A binder for this site on 6-carboxy-5,6,7,8-tetrahydropterin synthase from Acidobacteriota faces a mixed surface: strands and loops in which aromatic rings lie among hydrogen-bonding groups and charges of both signs. Covering the nonpolar parts strips water from their polar neighbours, which then need new partners. The binder here is a 116-residue nanobody. All structures and binding changes described are computational predictions, not observations.

Target sequence: MKAYLTRRYRFSASHRLHCAGMSAEENRAVYGKCNNPHGHGHNYFVEVTVAGQVDAKTGMVCNLADLDAFVNEKIVKRFDFENLNTLPEFAARVPTTENLCVEIYEILQREFHHAEIEKVRMEETMLNAFEYAGGREPRH

Starting nanobody: QLQLVESGGGLVQAGGSMRLSCAASGTISVDGFGWHRQAPGKQRELVAKIRDGIPYYDDSVKGRFTISRDNTKNTVYLQMNSLKVEDTAVYYCAASGGGYDRSMYWGQGTQVTVSS

Here is the predicted structure of the unmutated complex.
Amino acid sequence: MKAYLTRRYRFSASHRLHCAGMSAEENRAVYGKCNNPHGHGHNYFVEVTVAGQVDAKTGMVCNLADLDAFVNEKIVKRFDFENLNTLPEFAARVPTTENLCVEIYEILQREFHHAEIEKVRMEETMLNAFEYAGGREPRH
Amino acid sequence: QLQLVESGGGLVQAGGSMRLSCAASGTISVDGFGWHRQAPGKQRELVAKIRDGIPYYDDSVKGRFTISRDNTKNTVYLQMNSLKVEDTAVYYCAASGGGYDRSMYWGQGTQVTVSS
Repeated sequence: MKAYLTRRYRFSASHRLHCAGMSAEENRAVYGKCNNPHGHGHNYFVEVTVAGQVDAKTGMVCNLADLDAFVNEKIVKRFDFENLNTLPEFAARVPTTENLCVEIYEILQREFHHAEIEKVRMEETMLNAFEYAGGREPRH
Repeated sequence: QLQLVESGGGLVQAGGSMRLSCAASGTISVDGFGWHRQAPGKQRELVAKIRDGIPYYDDSVKGRFTISRDNTKNTVYLQMNSLKVEDTAVYYCAASGGGYDRSMYWGQGTQVTVSS
């Protein structure tokens, strides 16, 4: 029986959204307040959804402690209180919520092997969220 | 909703010590604090953070700097020992609001200058 498990985490990070290939006016028009040269910070909420067979003995999709330990060590600890612009993950990408969500999904997909990663959903504000499920191409 | 006031910066000789303080006030609780610094011509970078009583330090300051929090005063401290000229920067306090607050908050910064 295939089922889905969602866990919710949070961390705080700052960023400036700026594209070097655009003029100052274009950057301000595209990114608005997030183009502030002094930076801008958020409390991000991150939902991780994993999928798998419900284990007949334990009744669980995966061990929650394993998922929590991985996310806290590899994602929360990595990004919490960081200026995202200084991190190598964002050396060539603007640290938008979209790009951060994709990066978090890819970390999980590469390194968390106890369940299939179904999606990652992120909330930056109360009014918007971004969700990524590995794009359109299944690997098998 | 949350205001941060830093104090304790100034001029110090290399090898010296200095303690920064940041007091948080406002209508919301604080879940975590961070200290960042910005040297001339560089981006603002994390120096130390504390969340749930657990500290973290950038490698450049490990063993020399200590972050601590007094929950009764809603205040975070940065004890800086064995200061080097490369520690010269504006130091900023950051705080993460609790609950459904979606913002980080910053102080105005305090200058730390380490002379040789």

Numbering is sequential along each chain and follows no antibody scheme. Initially, binder His36, Leu46, Lys49, Ala94, Ser96 and Met104 surround target Phe81, while the CDR3 backbone hydrogen-bonds to target Arg10, Gly41 and Asn43. Each variant is made from, and compared with, the best design so far, called the working design.

Variant K49N+M104T has a predicted affinity far below that of the starting design. In CDR2, Lys49 normally hydrogen-bonds to the backbone of target Lys77 and Asp80, while Met104 in CDR3 lies against target Ser12, Ala13, Gly41, His42 and Phe81. The variant cannot be placed reliably on the target. The shorter side chains may fail to reach these partners, though either swap could be responsible.

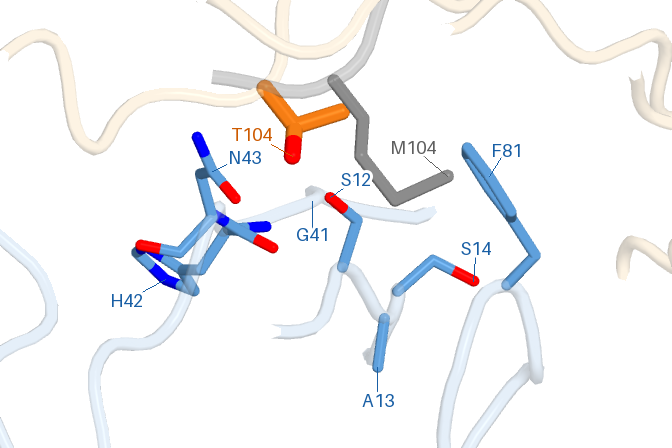
M104T beside target Ser12, His42 and Phe81, with the old side chain gray, the new one orange and target residues blue. Only one of the repeated predictions is pictured each time, with dashes for its possible hydrogen bonds; the text counts only contacts that most of the models share.

Carrying G97S+R102Y, the binder is about unchanged in predicted binding, and the working design stays. In CDR3, Tyr102 trades the arginine's salt bridge with target Glu123 for a hydrogen bond, removes a positive charge near target Arg8 and extends its packing to Glu123 and Glu124. However, Ser97 lacks the glycine's backbone bond to target Arg10, and binder Asp31 no longer rests against that residue. Gains and losses may cancel.

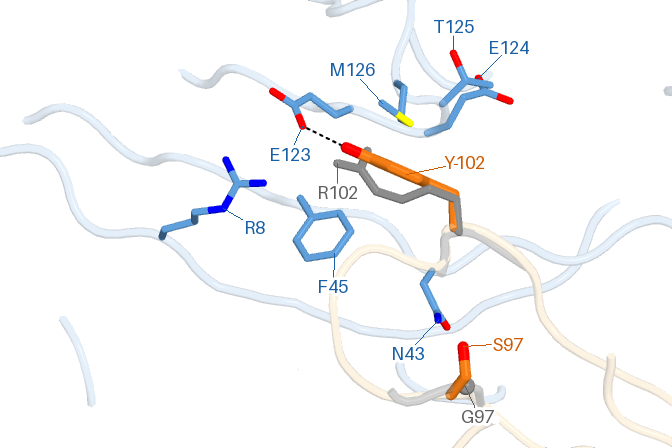
R102Y and G97S, with target Arg8, Asn43, Phe45 and Glu123 to Met126.

The K49H+S96Y variant, set against the working design, is modelled as a much weaker binder. It removes the lysine's amine and the small hydroxyl through which CDR3 Ser96 bonds to target Ser12 and Asn43. No dependable complex emerges, so crowding of target Phe81 by the new rings is only a plausible explanation.

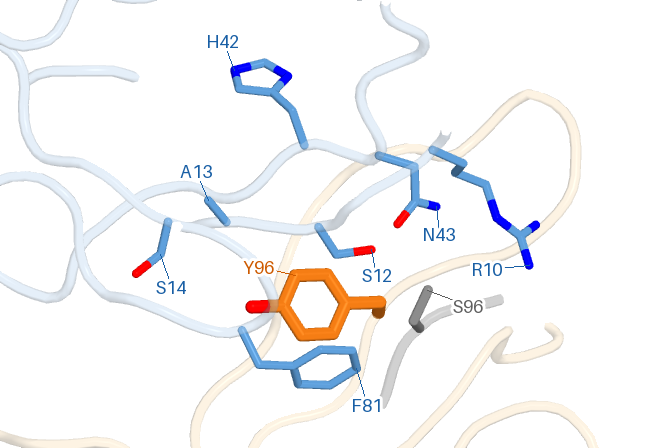
S96Y among target Arg10, Ser12, Asn43 and Phe81.

The binder with R102E+M104F should bind about as avidly as the working design, and is not kept. Glu102 holds no steady contact and Ser96 loses its hydrogen bonds, but binder Tyr100 now engages target Arg8 and Phe45. Phe104 covers the methionine's patch plus target Ser14, suggesting that another large hydrophobic residue can serve here.

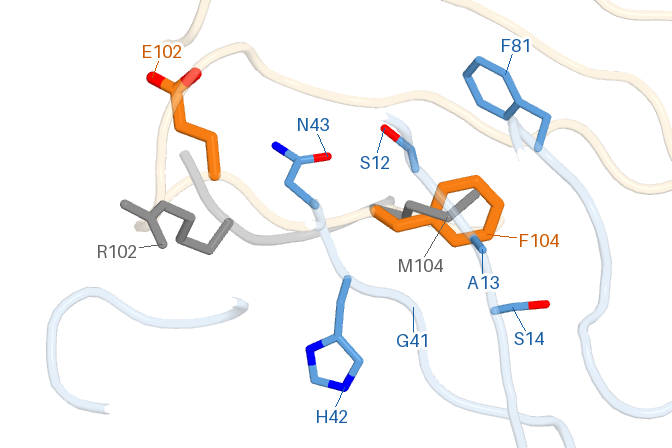
M104F and R102E, with target Ser12 to Ser14, His42 and Phe81.

With G34L+G99N, computed affinity falls steeply. Gly34 in CDR1 only grazes target Phe81, and Gly99 in CDR3 bonds through its backbone to target Arg10. The variant's position on the target is uncertain; either glycine may provide space or a backbone conformation that a larger residue cannot.

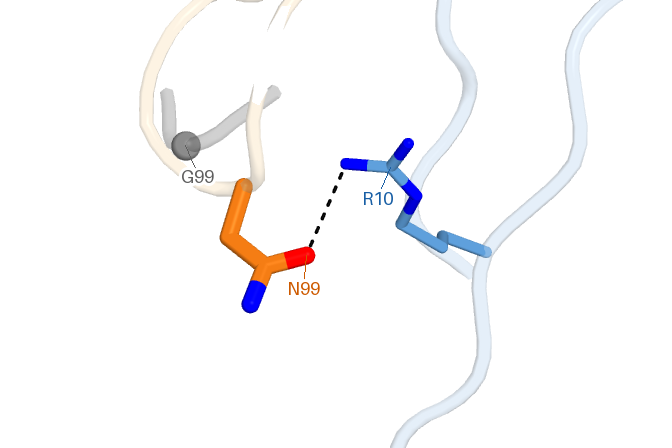
G99N next to target Arg10.

Carrying R102N+M104A, the binder is predicted to be severely impaired. Both swaps shorten CDR3 side chains, the first of which lay along target Phe45, Thr125 and Met126, and the second against His42 and Phe81. Lost packing is a likely cause, although there is no trustworthy structure to show it.

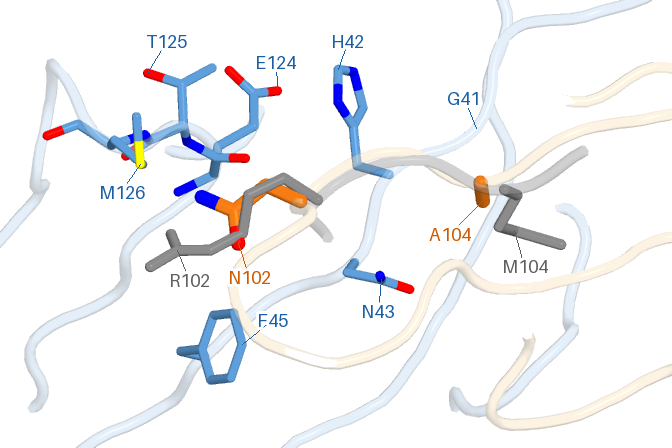
R102N and M104A, with target His42, Phe45, Thr125 and Met126.

The R102Y+S103K variant is a stronger predicted binder and becomes the working design. Tyr102 again spreads over target Phe45 and Glu123 to Met126, hydrogen-bonds to Glu123 and preserves the backbone pairing with Asn43. Lys103 adds a backbone bond to target Asn43, which the serine only brushed. Because R102Y gave no net gain alongside G97S, either S103K contributes here or G97S masked a benefit there.

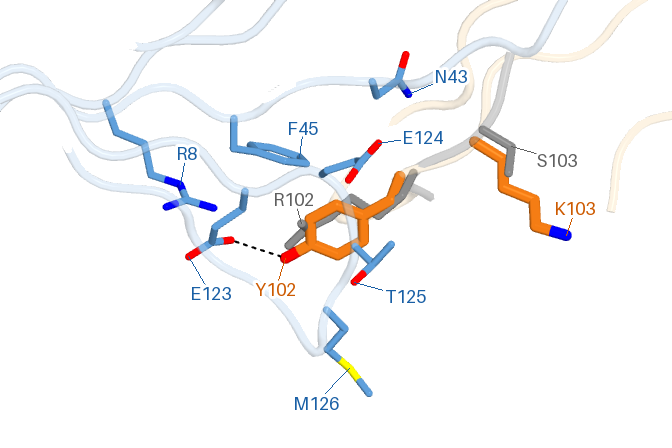
R102Y and S103K, with target Asn43, Phe45 and Glu123 to Met126.

The binder with F33K+R51M is expected to bind far less avidly than the working design. Arg51 in CDR2 forms a salt bridge with target Asp80 and a hydrogen bond with Ser12, and the uncharged methionine keeps neither. That loss could explain the result. Position 33 in CDR1 hardly meets target Phe81 before or after, but lysine there might also disturb the nanobody's own packing.

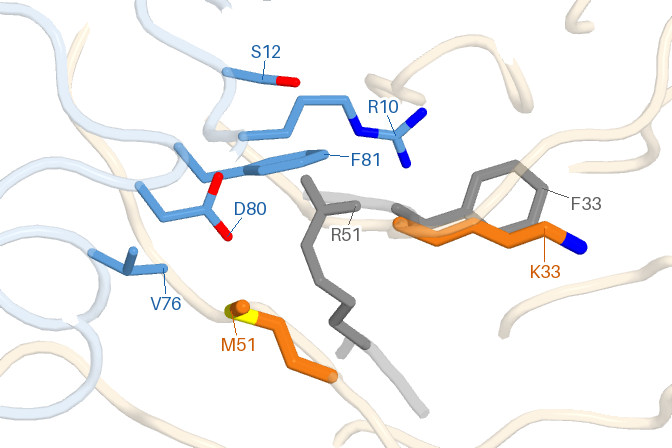
R51M and F33K, with target Arg10, Ser12, Asp80 and Phe81.

Variant K49H+A95F+D101Y+Y102R shows greatly decreased affinity in the model, with no well-defined binding mode. It gives up the Tyr102 ring, replaces Lys49 again and adds CDR3 bulk at Ala95, near target Phe81, and at Asp101, whose backbone bonds to target Asn43. Arg102 was accommodated in the starting design, so the other swaps are likelier causes, but they cannot be separated.

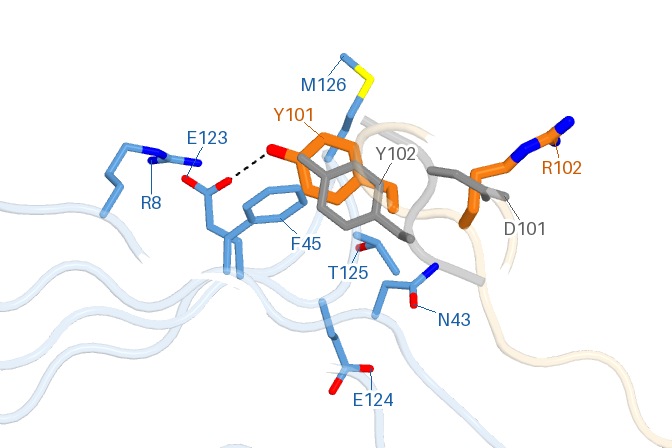
Y102R and D101Y, with target Arg8, Asn43, Phe45 and Glu123.

Carrying Y100R+D101T, the binder is essentially unchanged in computed binding, and neither swap is retained. Arg100 lies against target Phe45 and pairs with Glu123, while Thr101 adds a side-chain hydrogen bond to target Asn43. These gains may be offset by the arginine's closeness to target Arg8 and the loss of the backbone bond from binder Lys103.

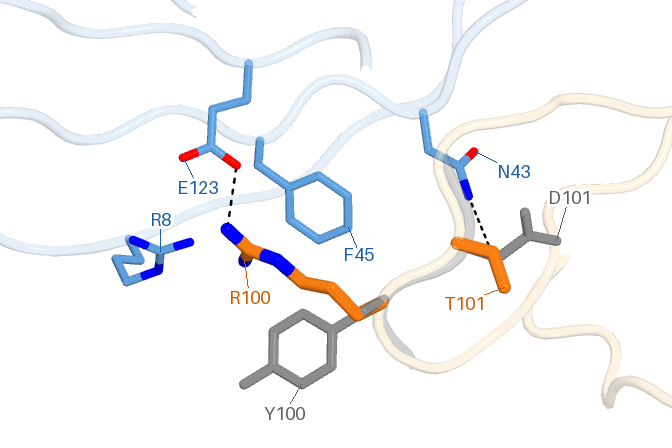
D101T and Y100R, with target Arg8, Asn43, Phe45 and Glu123.

The R51K+G97H variant is a weaker predicted binder than the working design. Lys51 keeps the salt bridge to target Asp80 but not the hydrogen bond to Ser12, and His97 keeps the backbone bond to target Arg10 but not that to Asn43. Charge alone may not replace arginine's broad guanidinium group, though the change at Gly97 could equally carry the cost.

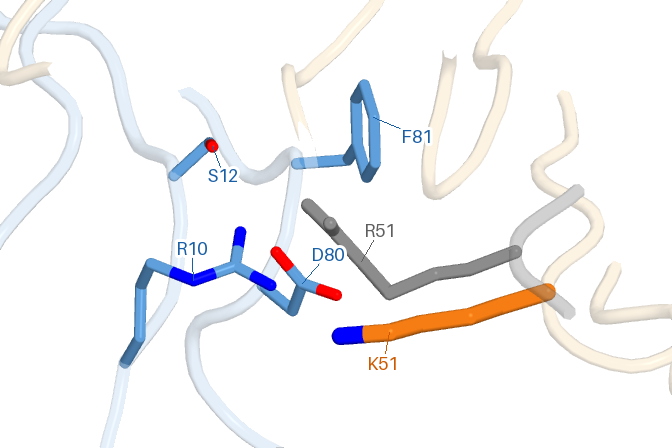
R51K among target Arg10, Ser12, Asp80 and Phe81.

The binder with Y56Q+Y100G is expected to bind more avidly, and both swaps pass into the working design. In CDR2, Tyr56 scarcely reached target Glu82, whereas Gln56 settles against Lys77 on a target helix. Position 100 only skims target Phe45, as tyrosine or as glycine. The new packing or a freer CDR3 may help, but these small contact changes do not fully explain the gain.

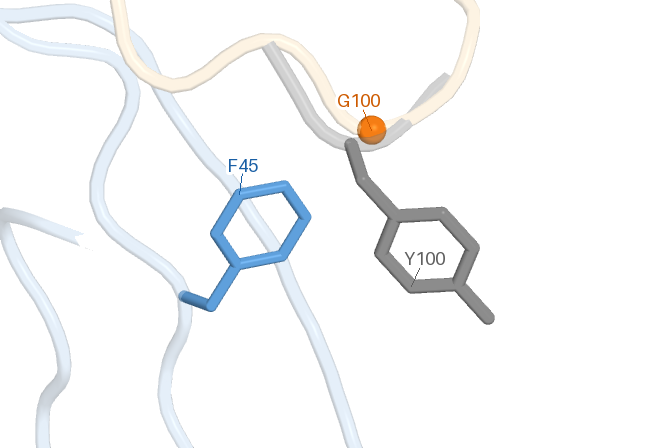
Y100G beside target Phe45.

Variant G32D+F33Y+A94L+G100K has increased predicted affinity and becomes the working design. Asp32 in CDR1 forms a salt bridge with target Arg10 and contacts Phe81, while Leu94 offers that ring a larger nonpolar surface than alanine did. Tyr33 remains marginal. Binder Arg51 gains contacts with target Val76 and the Arg10 backbone, although it and Ser96 lose their bonds to target Ser12. The new pairing and packing seem to outweigh these losses and the like charges, with Asp32 near target Asp80 and Lys100 near target Arg8. No single swap can be credited.

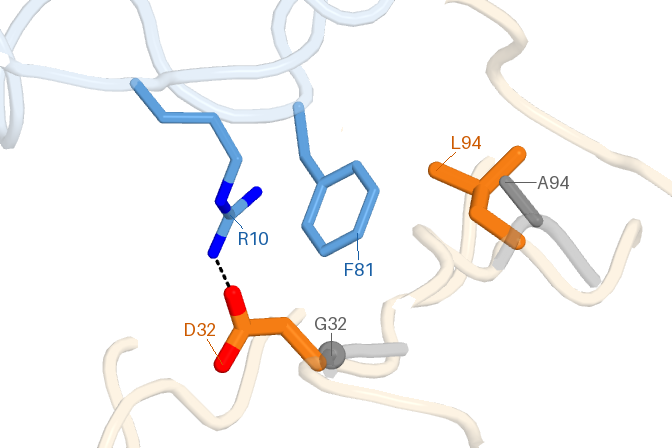
G32D and A94L, with target Arg10 and Phe81.

Carrying Y102N+M104G, the binder is heavily impaired in modelled binding. The swaps strip away both the ring lying over target Phe45 and the methionine lying against target His42 and Phe81. No reliable docked arrangement remains, as when these positions were shortened together before.

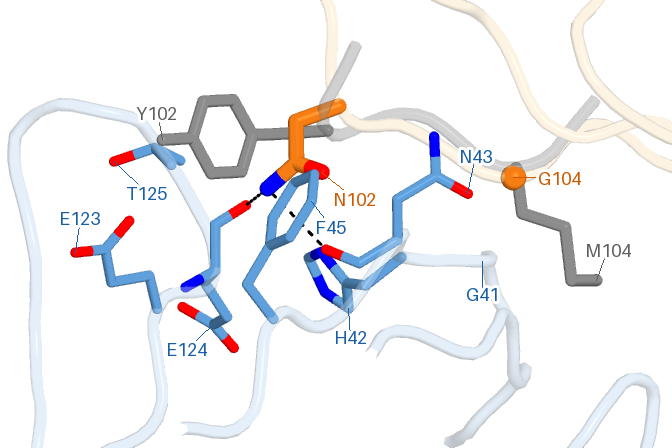
Y102N and M104G, with target Gly41 to Asn43, Phe45 and Glu123.

The Y33L+G34F variant, set against the working design, is predicted to be a far weaker binder. Both original residues touch target Phe81 only lightly, and the variant's placement is unresolved, so contacts do not explain the drop. Together with the variant containing G34L, it suggests that position 34 has little room for a large side chain.

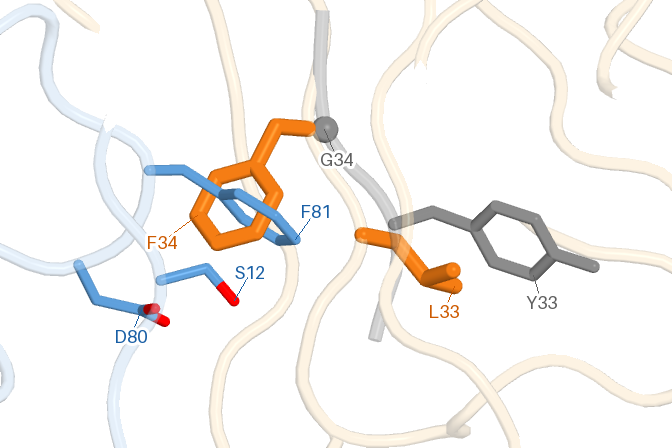
G34F and Y33L laid onto the working design's pose, with target Ser12, Asp80 and Phe81.

The best design overall carries G32D+F33Y+Y56Q+A94L+Y100K+R102Y+S103K. It is predicted to bind far better than the start, with a confidently modelled interface.

Final sequence: QLQLVESGGGLVQAGGSMRLSCAASGTISVDDYGWHRQAPGKQRELVAKIRDGIPQYDDSVKGRFTISRDNTKNTVYLQMNSLKVEDTAVYYCLASGGGKDYKMYWGQGTQVTVSS

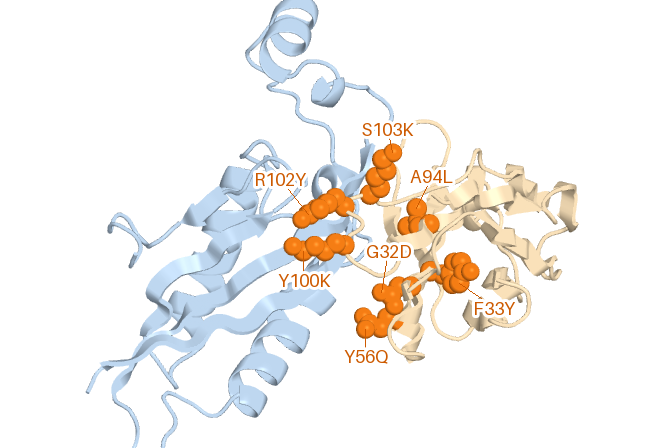
The whole final complex, with the target pale blue, the binder pale orange and side chains that differ from the start as orange spheres.

The predictions favor a binder that encloses target Phe81, here with Asp32, Leu46, Lys49, Leu94, Ser96 and a large hydrophobic residue at 104, either methionine or possibly phenylalanine. They also favor a CDR3 backbone paired with target Asn43, with Tyr102 across target Phe45 and Glu123 to Met126. Around this core, binder Asp31 and Asp32 complement target Arg10, Arg51 complements target Asp80, Lys49 reaches the backbone of target Lys77 and Asp80, and Gln56 rests on Lys77. Binder position 100 accepts varied side chains.

Because every variant combines swaps, the cautions are inferences. The predictions disfavor small residues at binder position 104, replacement of Lys49 or Arg51, and bulk at position 34 and perhaps at 95 and 96. Added size near target Phe81 appears to be accommodated at binder positions 32 and 94, so small residues there are best enlarged selectively.